The starting design was a 69-residue minibinder that lay with its third helix against the target, 2-succinyl-6-hydroxy-2,4-cyclohexadiene-1-carboxylate synthase. Every structure and binding outcome here came from computation, not measurement.

Target sequence: MTAPLSVSHHPGAGRPVVFLHGLASRGRLDWPESEWEAVLGGRPRVVIDLPAHGDSIALGTATTSAVIDAIAASIRAAVGEQEVDLVGYSLGARLAWDVACRPDLAVRRLVLGGLSAGEPFSFVDLPAARASLADGSAPDDPLTGTILGMVSMPGNRPADLLDLIEGLAAEPFVADRSGPSVPVLLIGGVDDGMAAGIDDLAALLADARTRRVPGDHLAALHAPEFRTAVWEFLAD

Starting binder sequence: MNVEEVEEQLDEIREEVEELSDDEQAERLFAQLDELRKEVAKVTDEEFEQRHLYMIIFSLLLQVKEAQQ

Here is the predicted structure of the unmutated complex.
Amino acid sequence: MTAPLSVSHHPGAGRPVVFLHGLASRGRLDWPESEWEAVLGGRPRVVIDLPAHGDSIALGTATTSAVIDAIAASIRAAVGEQEVDLVGYSLGARLAWDVACRPDLAVRRLVLGGLSAGEPFSFVDLPAARASLADGSAPDDPLTGTILGMVSMPGNRPADLLDLIEGLAAEPFVADRSGPSVPVLLIGGVDDGMAAGIDDLAALLADARTRRVPGDHLAALHAPEFRTAVWEFLAD
Amino acid sequence: MNVEEVEEQLDEIREEVEELSDDEQAERLFAQLDELRKEVAKVTDEEFEQRHLYMIIFSLLLQVKEAQQ
């Protein structure tokens, strides 16, 4: 049984668009209404907080499979059997890749922003990060320390987010030719080293194309060019 | 996030980049480090600025980890 996630449902007319945010963020930070309310021609927007993020509670077992199940259940709860377009950024893009493959969902088109070809969570020293939460010690590994800082920002639940990272690392992203078969747009910032591999990722997919927009990993998400690319690709 | 702590982290990252065998990747990472150092003194406690800084540092560290494999 999967717990429902928190969803901000912005009503409208036509095919809904579902949005998945990145690690240590939340729906309203990555997909703020001020940027998105006018972009998609009044279509409904379904903005999901991932497990352990924002207003969504943590999953008991936070494996990638359990996260995907919770996302799919939340989409169906919000829009029933309706066909949707799906937009994910960073971690949300990684998850949207698998969500779009679900046979119990009708995904028309998929946008994957800031998607890394690699699996970053395997580099995290979780025992050290958890020890740091307990006693304030600094992890020796700078990548682990940076993740710890991100998950510890105000409004985040660091222990729950570390449990999620462990579950994601246990079922890592594996990009291969069995990925989504629907039309895909991969968007990467021109200064985003994490998205350097999106052309290689597109080559694995049956119907994909790439687009570069200004910015680094976070700035690209908020660039007007990102919204324009999404609008153009998701137009009927 | 403390500016002095970030600058110490950037120095450590630069040392690791100096040891990479791929000259083109090292050059790109040096350019990213140089740009980030210019921005560090401008960062405020605002949530977006802090998230942005963490993300830039994370991206650099991930690229270094991948280059070391």
């Amino acid at each position: 049984m999967t717990a429902p996630l928190s969803v901000s449902h912005h009503p409208g007319a036509g095919r809904p668009v579902v949005f998945l945010h990145g690690l240590a963020s939340r729906g309203r930070l990555d997909w703020p209404e001020s940027e998105w309310e006018a972009v998609l021609g009044g279509r409904p927007r379904v903005v999901i907080d991932l497990p352990a993020h924002g207003d969504s509670i943590a999953l008991g077992t936070a494996t990638t499979s359990a996260v995907i199940d919770a996302i799919a259940a939340s989409i169906r709860a919000a829009v029933g059997e309706q066909e949707v377009d799906l937009v994910g950024y960073s971690l949300g893009a990684r998850l949207a890749w698998d969500v779009a493959c679900r046979p119990d969902l009708a995904v028309r088109r998929l946008v994957l922003g800031g998607l890394s070809a690699g699996e970053p969570f395997s580099f995290v020293d979780l025992p050290a990060a958890r020890a740091s939460l307990a006693d304030g010690s600094a992890p020796d590994d700078p990548l682990t320390g940076t993740i710890l800082g991100m998950v510890s920002m105000p409004g985040n639940r660091p222990a729950d987010l570390l449990d999620l990272i462990e579950g994601l690392a246990a079922e890592p992203f594996v990009a291969d030719r069995s990925g989504p078969s629907v039309p895909v747009l991969l968007i990467g910032g021109v200064d985003d080293g994490m998205a350097a591999g999106i052309d290689d990722l597109a080559a694995l997919l049956a119907d994909a194309r790439t687009r570069r927009v200004p910015g680094d990993h976070l700035a690209a998400l908020h660039a007007p060019e990102f919204r324009t690319a999404v609008w153009e690709f998701l137009a009927d | 996030m403390n500016v002095e702590e970030v600058e110490e982290q950037l120095d450590e990252i630069r040392e690791e980049v100096e040891e990479l065998s791929d000259d083109e990747q090292a050059e790109r990472l040096f350019a990213q480090l140089d740009e980030l150092r210019k921005e560090v003194a401008k960062v405020t406690d605002e949530e977006f600025e802090q998230r942005h800084l963490y993300m830039i540092i994370f991206s650099l560290l991930l690229q270094v980890k991948e280059a070391q494999q």

Early in helix 3, the binder's F48 rested on the target's L218 and H222, while its R51 and H52 made polar contacts with the target's D30 and D216, respectively. Midway along, binder residues Y54, F58 and L62 covered a largely hydrophobic stretch that included the target's L143, M150 and M194. The binder's C-terminal end lay over target F123.

## Step 1: Q50Y

With Q50Y, in helix 3, the binder was predicted to hold the target less firmly than the starting design did. The glutamine had only grazed target M153, and the tyrosine found no lasting partner. Binder F48 also lost its contacts with target L218 and H222, so the added bulk may have unsettled the nearby packing.

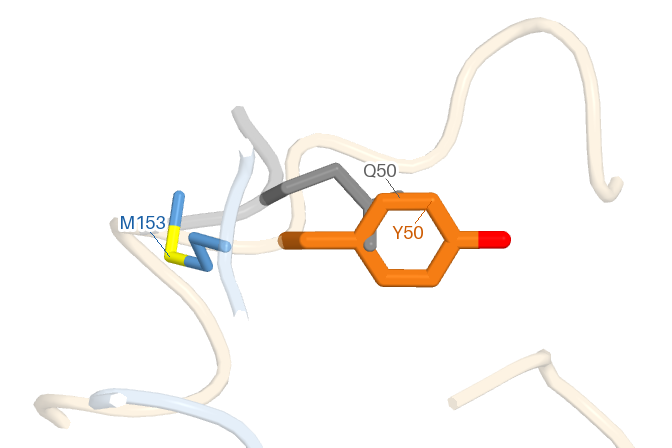
Q50Y beside target M153, with the old side chain in gray, the new one in orange and target residues in blue. Dashes in these pictures mark polar contacts in a single prediction; the text goes by what most predictions agree on, which may be fewer bonds.

## Step 2: E66Q

The E66Q variant, modelled with the target, seemed about as good a binder as the start, and the swap was not kept. Late in helix 3, glutamine lay against target F123 as glutamate had, suggesting that this contact did not need the charge. Binder L62 slipped off target M194 at no evident cost.

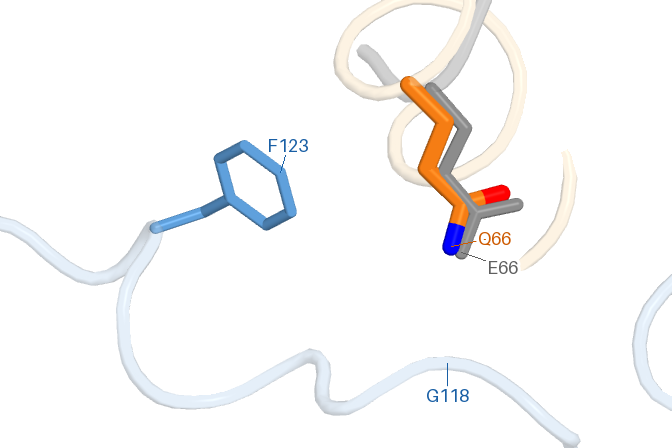
E66Q with target residues G118 and F123.

## Step 3: Y54L

What Y54L produced was weaker predicted binding. In the middle of helix 3, leucine touched the same target residues as tyrosine: G149, M150 and M153. However, binder R51 exchanged its hydrogen bond to target S25 and salt bridge with D30 for a hydrogen bond to the backbone of target A24. Binder F58 also left target P120, while binder I56 met target D216. The smaller side chain may have seated the helix differently.

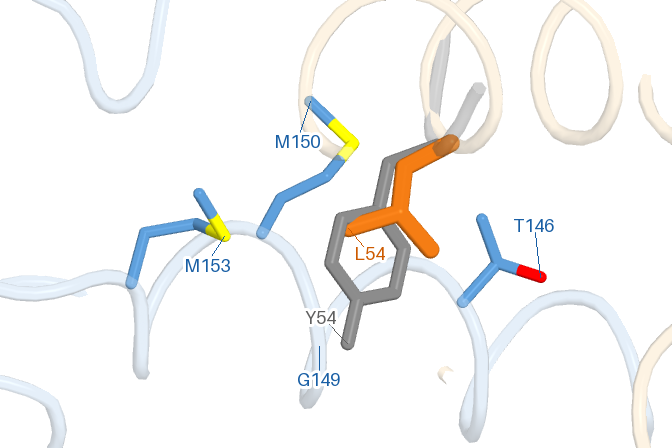
Y54L among target residues T146, G149, M150 and M153.

## Step 4: H52F

With H52F, the modelled binder held the target less firmly. This helix 3 histidine had formed a hydrogen bond to target D216 and nestled against both D216 and L218. Phenylalanine merely brushed them, and binder F48 lost target L218 and H222. A nonpolar ring cannot replace a hydrogen bond to a carboxylate, which probably contributed to the loss.

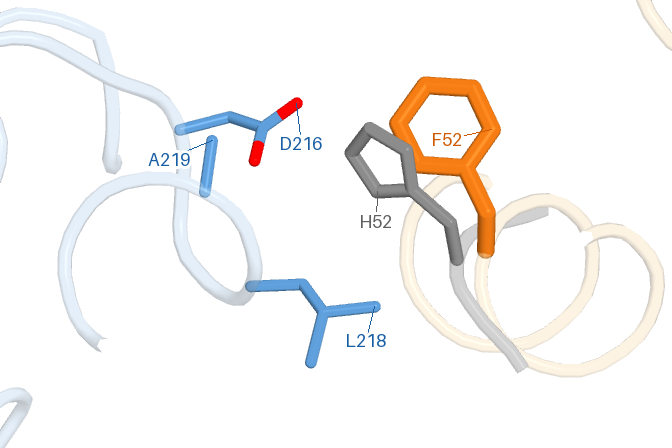
H52F near target residues D216, L218 and A219.

## Step 5: E66L

The E66L variant was predicted to bind about as well as the start and was not carried forward. Leucine kept the contact with target F123 and added one with G118. Charged, neutral polar and hydrophobic side chains had now fared alike, suggesting a tolerant position at the edge of the interface.

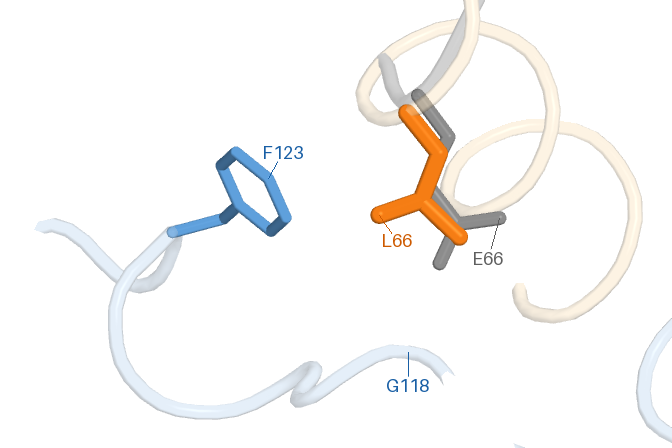
E66L with target residues G118 and F123.

## Step 6: Y54V

The swap Y54V produced weaker computed binding, leaving the start as the best design so far. Of tyrosine's target partners, valine retained M150 but lost G149 and M153. Binder F48 also parted from target H222, although binder F58 gained target T146. Valine was probably too short to span this patch, and its β-branching generally suits helices poorly.

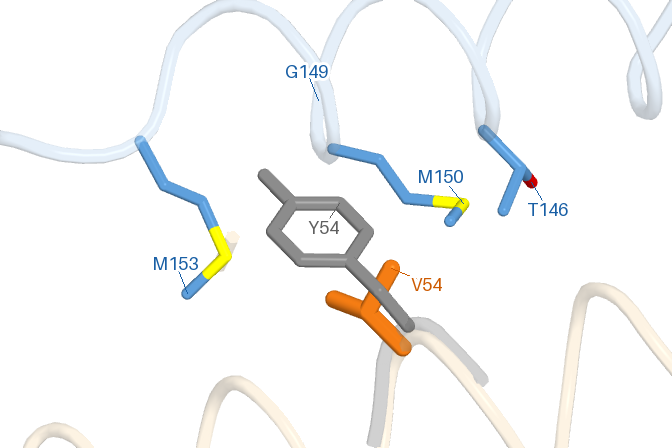
Y54V among target residues T146, G149, M150 and M153.

## Step 7: F48Y

With F48Y, the binder was predicted to hold the target far more firmly, and this became the best design so far. Tyrosine sat on target L218 and H222 just as phenylalanine had. Elsewhere, binder I13 gained target P142, while binder Q63 left target G193 and binder E66 and Q69 drew back from target F123.

The swap added only a hydroxyl, preserving the ring while offering a polar group to the surroundings. The contacts at this step did not by themselves explain so large a gain.

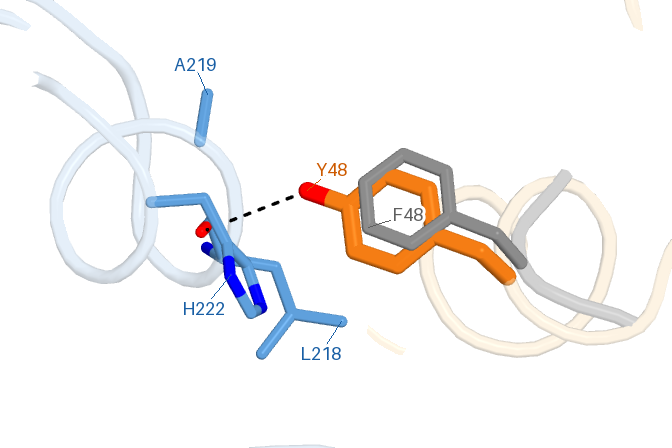
F48Y beside target residues L218, A219 and H222.

## Step 8: Q69V

The Q69V variant, modelled in complex, appeared a much weaker binder than its F48Y parent. The glutamine, in the binder's terminal loop, had only skimmed target F123, and valine made no persistent contact. Far away in the sequence, binder Q9 lost a hydrogen bond to target T146, and binder I13 lost target P142. The local change was too small to account readily for the drop.

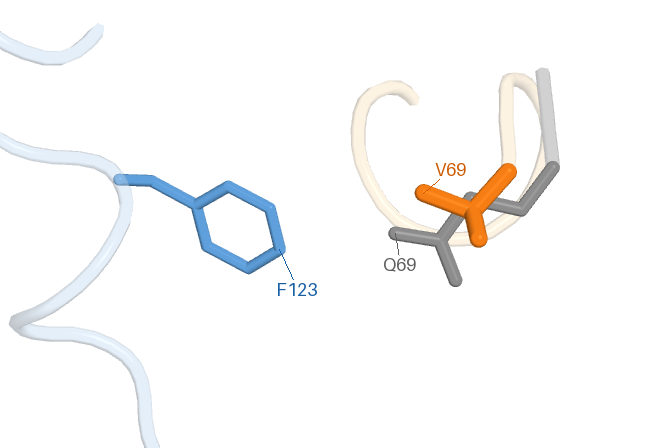
Q69V near target F123.

## Step 9: S59H

What S59H produced was essentially unaltered predicted binding, so serine stayed. From helix 3, serine had touched target M194, and histidine reached G193 as well. Binder R51 gained target L29, but binder Q9 lost its bond to target T146 and binder L62 lost target M194. There appeared to be room for a larger residue, though no net benefit.

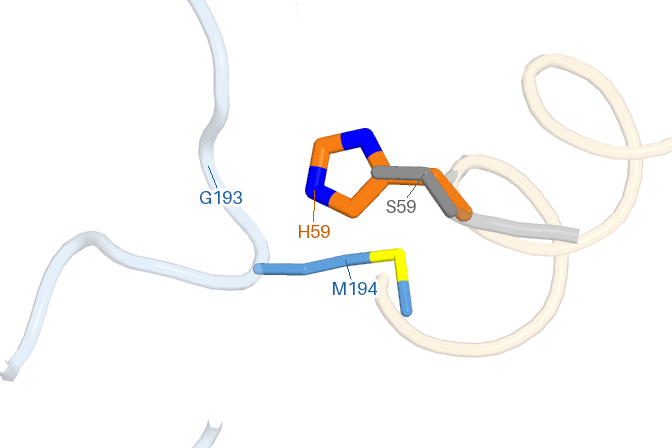
S59H with target residues G193 and M194.

## Step 10: Y54F

With Y54F, the binder was expected to hold the target far less firmly than the best design so far. The ring still met target G149, M150 and M153, but binder I13 lost target P142 and binder Y48 lost target H222. Because the swap removed only the hydroxyl, an aromatic ring alone seemed insufficient. No hydrogen bond from that hydroxyl to the target had appeared, so its role remained unclear.

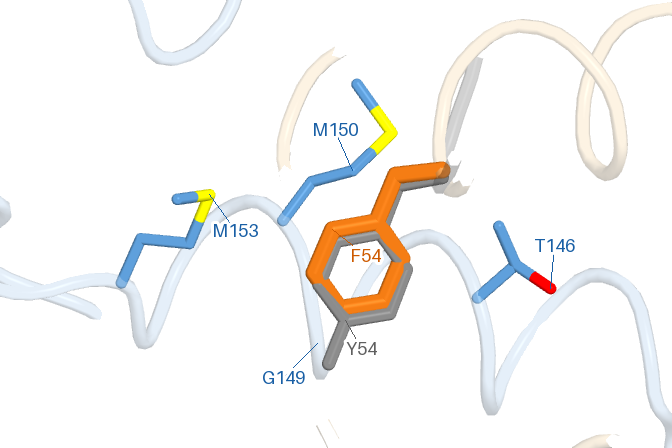
Y54F among target residues T146, G149, M150 and M153.

## Step 11: Y54L alongside Y48

The Y54L variant, now built on the F48Y design, was modelled as a much weaker binder. Leucine again kept tyrosine's target partners, and as in step 10, binder I13 and Y48 lost target P142 and H222, respectively. New contacts from binder Q9, F58 and Q69 did not compensate. The penalty for leucine therefore held in both backgrounds.

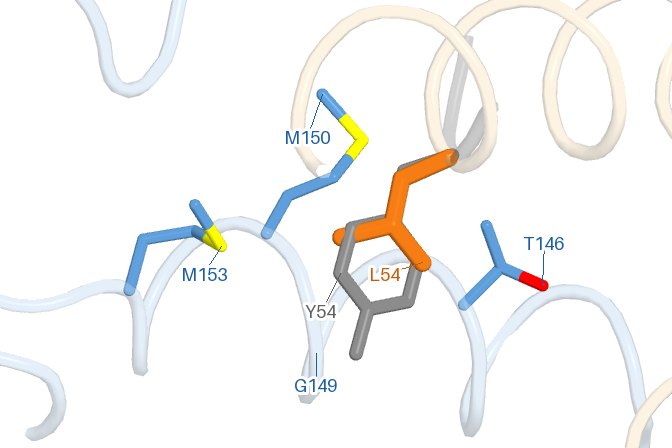
Y54L in the F48Y design, with target residues T146, G149, M150 and M153.

## Step 12: E47L

What E47L produced in the prediction was weaker binding. Early in helix 3, glutamate had formed a salt bridge with target R26 and leaned on L29, whereas leucine lay against target M153 and P154. Binder E4 and E7 picked up target R28, while binder Q9, I13 and F58 each lost a contact. The new hydrophobic packing was apparently a poor trade for the charge pair.

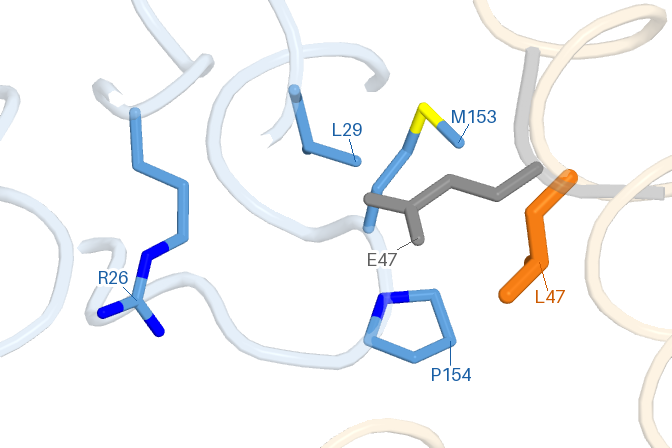
E47L with target residues R26, L29, M153 and P154.

## Step 13: Y54H

With Y54H, the binder's predicted hold on the target loosened. Histidine kept target G149 and M150 but exchanged M153 for T146. Binder I13 and L62 lost target P142 and M194, respectively, and binder Q69 gained target F123. The setback was milder than with phenylalanine or leucine in this background, perhaps because a polar ring partly imitated tyrosine.

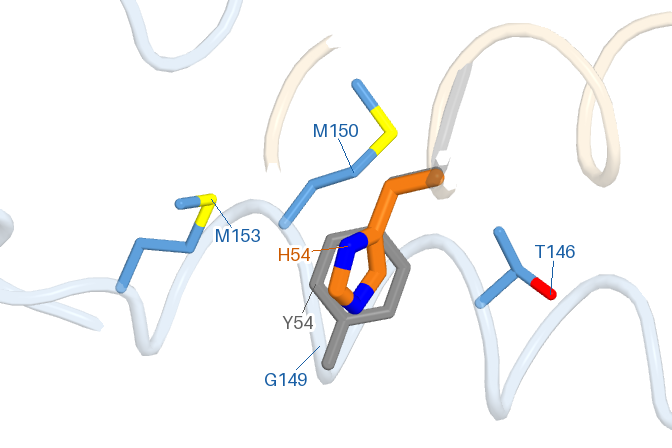
Y54H among target residues T146, G149, M150 and M153.

## Step 14: M55L

The M55L variant, as modelled, was a far weaker binder. In mid-helix 3, methionine had rested on target H217, and leucine touched M150 and L218 in addition, so lost contacts did not explain the result. One possibility was that the flexible, unbranched methionine fitted a space in which branched leucine sat awkwardly.

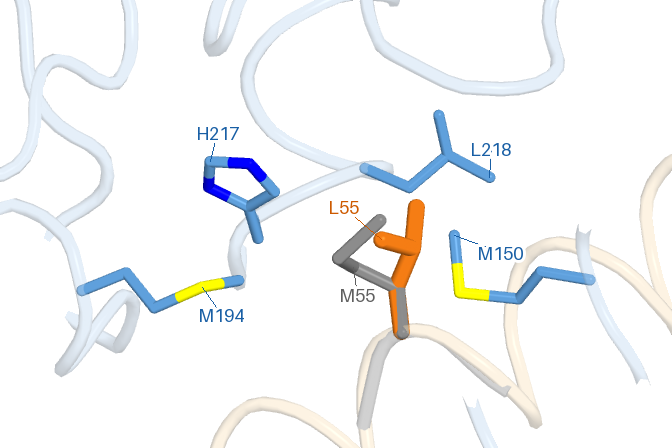
M55L with target residues M150, M194, H217 and L218.

## Step 15: R51L

What R51L produced was far tighter predicted binding, and the swap was kept. This helix 3 arginine had made a hydrogen bond to target S25 and a salt bridge with D30, while lying against S25, M153 and L218. Leucine gave up both polar bonds, kept the packing and extended it to target A24 and M150. Burying a charge costs favorable interactions with water, so a compact nonpolar residue may have suited this partly hydrophobic site better.

Other contacts shifted too. The binder's helix 2 brought D34 to target P142 and R37 to target G145, and binder Y54 reached target T146. Binder Q9 and I13 lost target T146 and P142, and binder K65 lost its salt bridge with target D141.

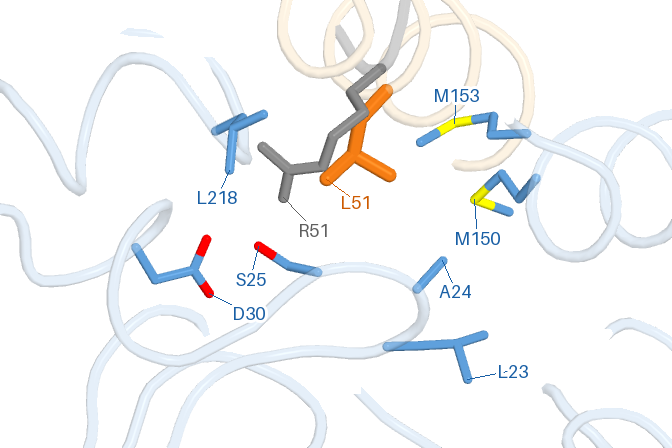
R51L with target residues L23, A24, S25, D30, M150, M153 and L218.

## What the target wanted

The best design overall combined F48Y and R51L. It was predicted to bind far more strongly than the start, and its interface was modelled with confidence.

Final binder sequence: MNVEEVEEQLDEIREEVEELSDDEQAERLFAQLDELRKEVAKVTDEEYEQLHLYMIIFSLLLQVKEAQQ

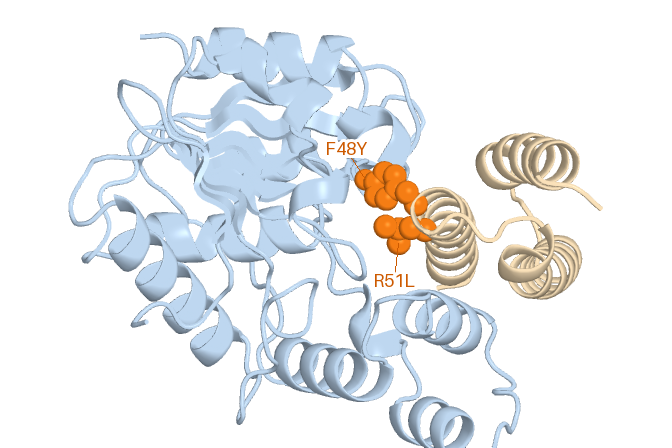
The whole final complex, with the target in pale blue, the binder in pale orange and the F48Y and R51L side chains as orange spheres.

The predictions favored an interface carried by helix 3. At binder position 48 they preferred tyrosine, which in the final complex lay against target L29, L218 and H222 and formed hydrogen bonds to D30 and H222. At position 51 they preferred leucine to arginine, a swap tested only with Y48 present. They also favored keeping the binder's acidic E47 opposite target R26, hydrogen-bonding H52 at target D216, tyrosine 54 across target G149, M150 and M153, and unbranched M55 at target H217. Binder F58, L61 and L62 covered the hydrophobic surface around target L143, but were never varied.

Binder positions 59 and 66 tolerated the swaps tried without benefiting. The predictions argued against tyrosine at 50, valine at 69, leucine at 47 or 55, phenylalanine at 52 and every replacement tried for Y54, even when the new side chain touched as many target residues as the old one, or more.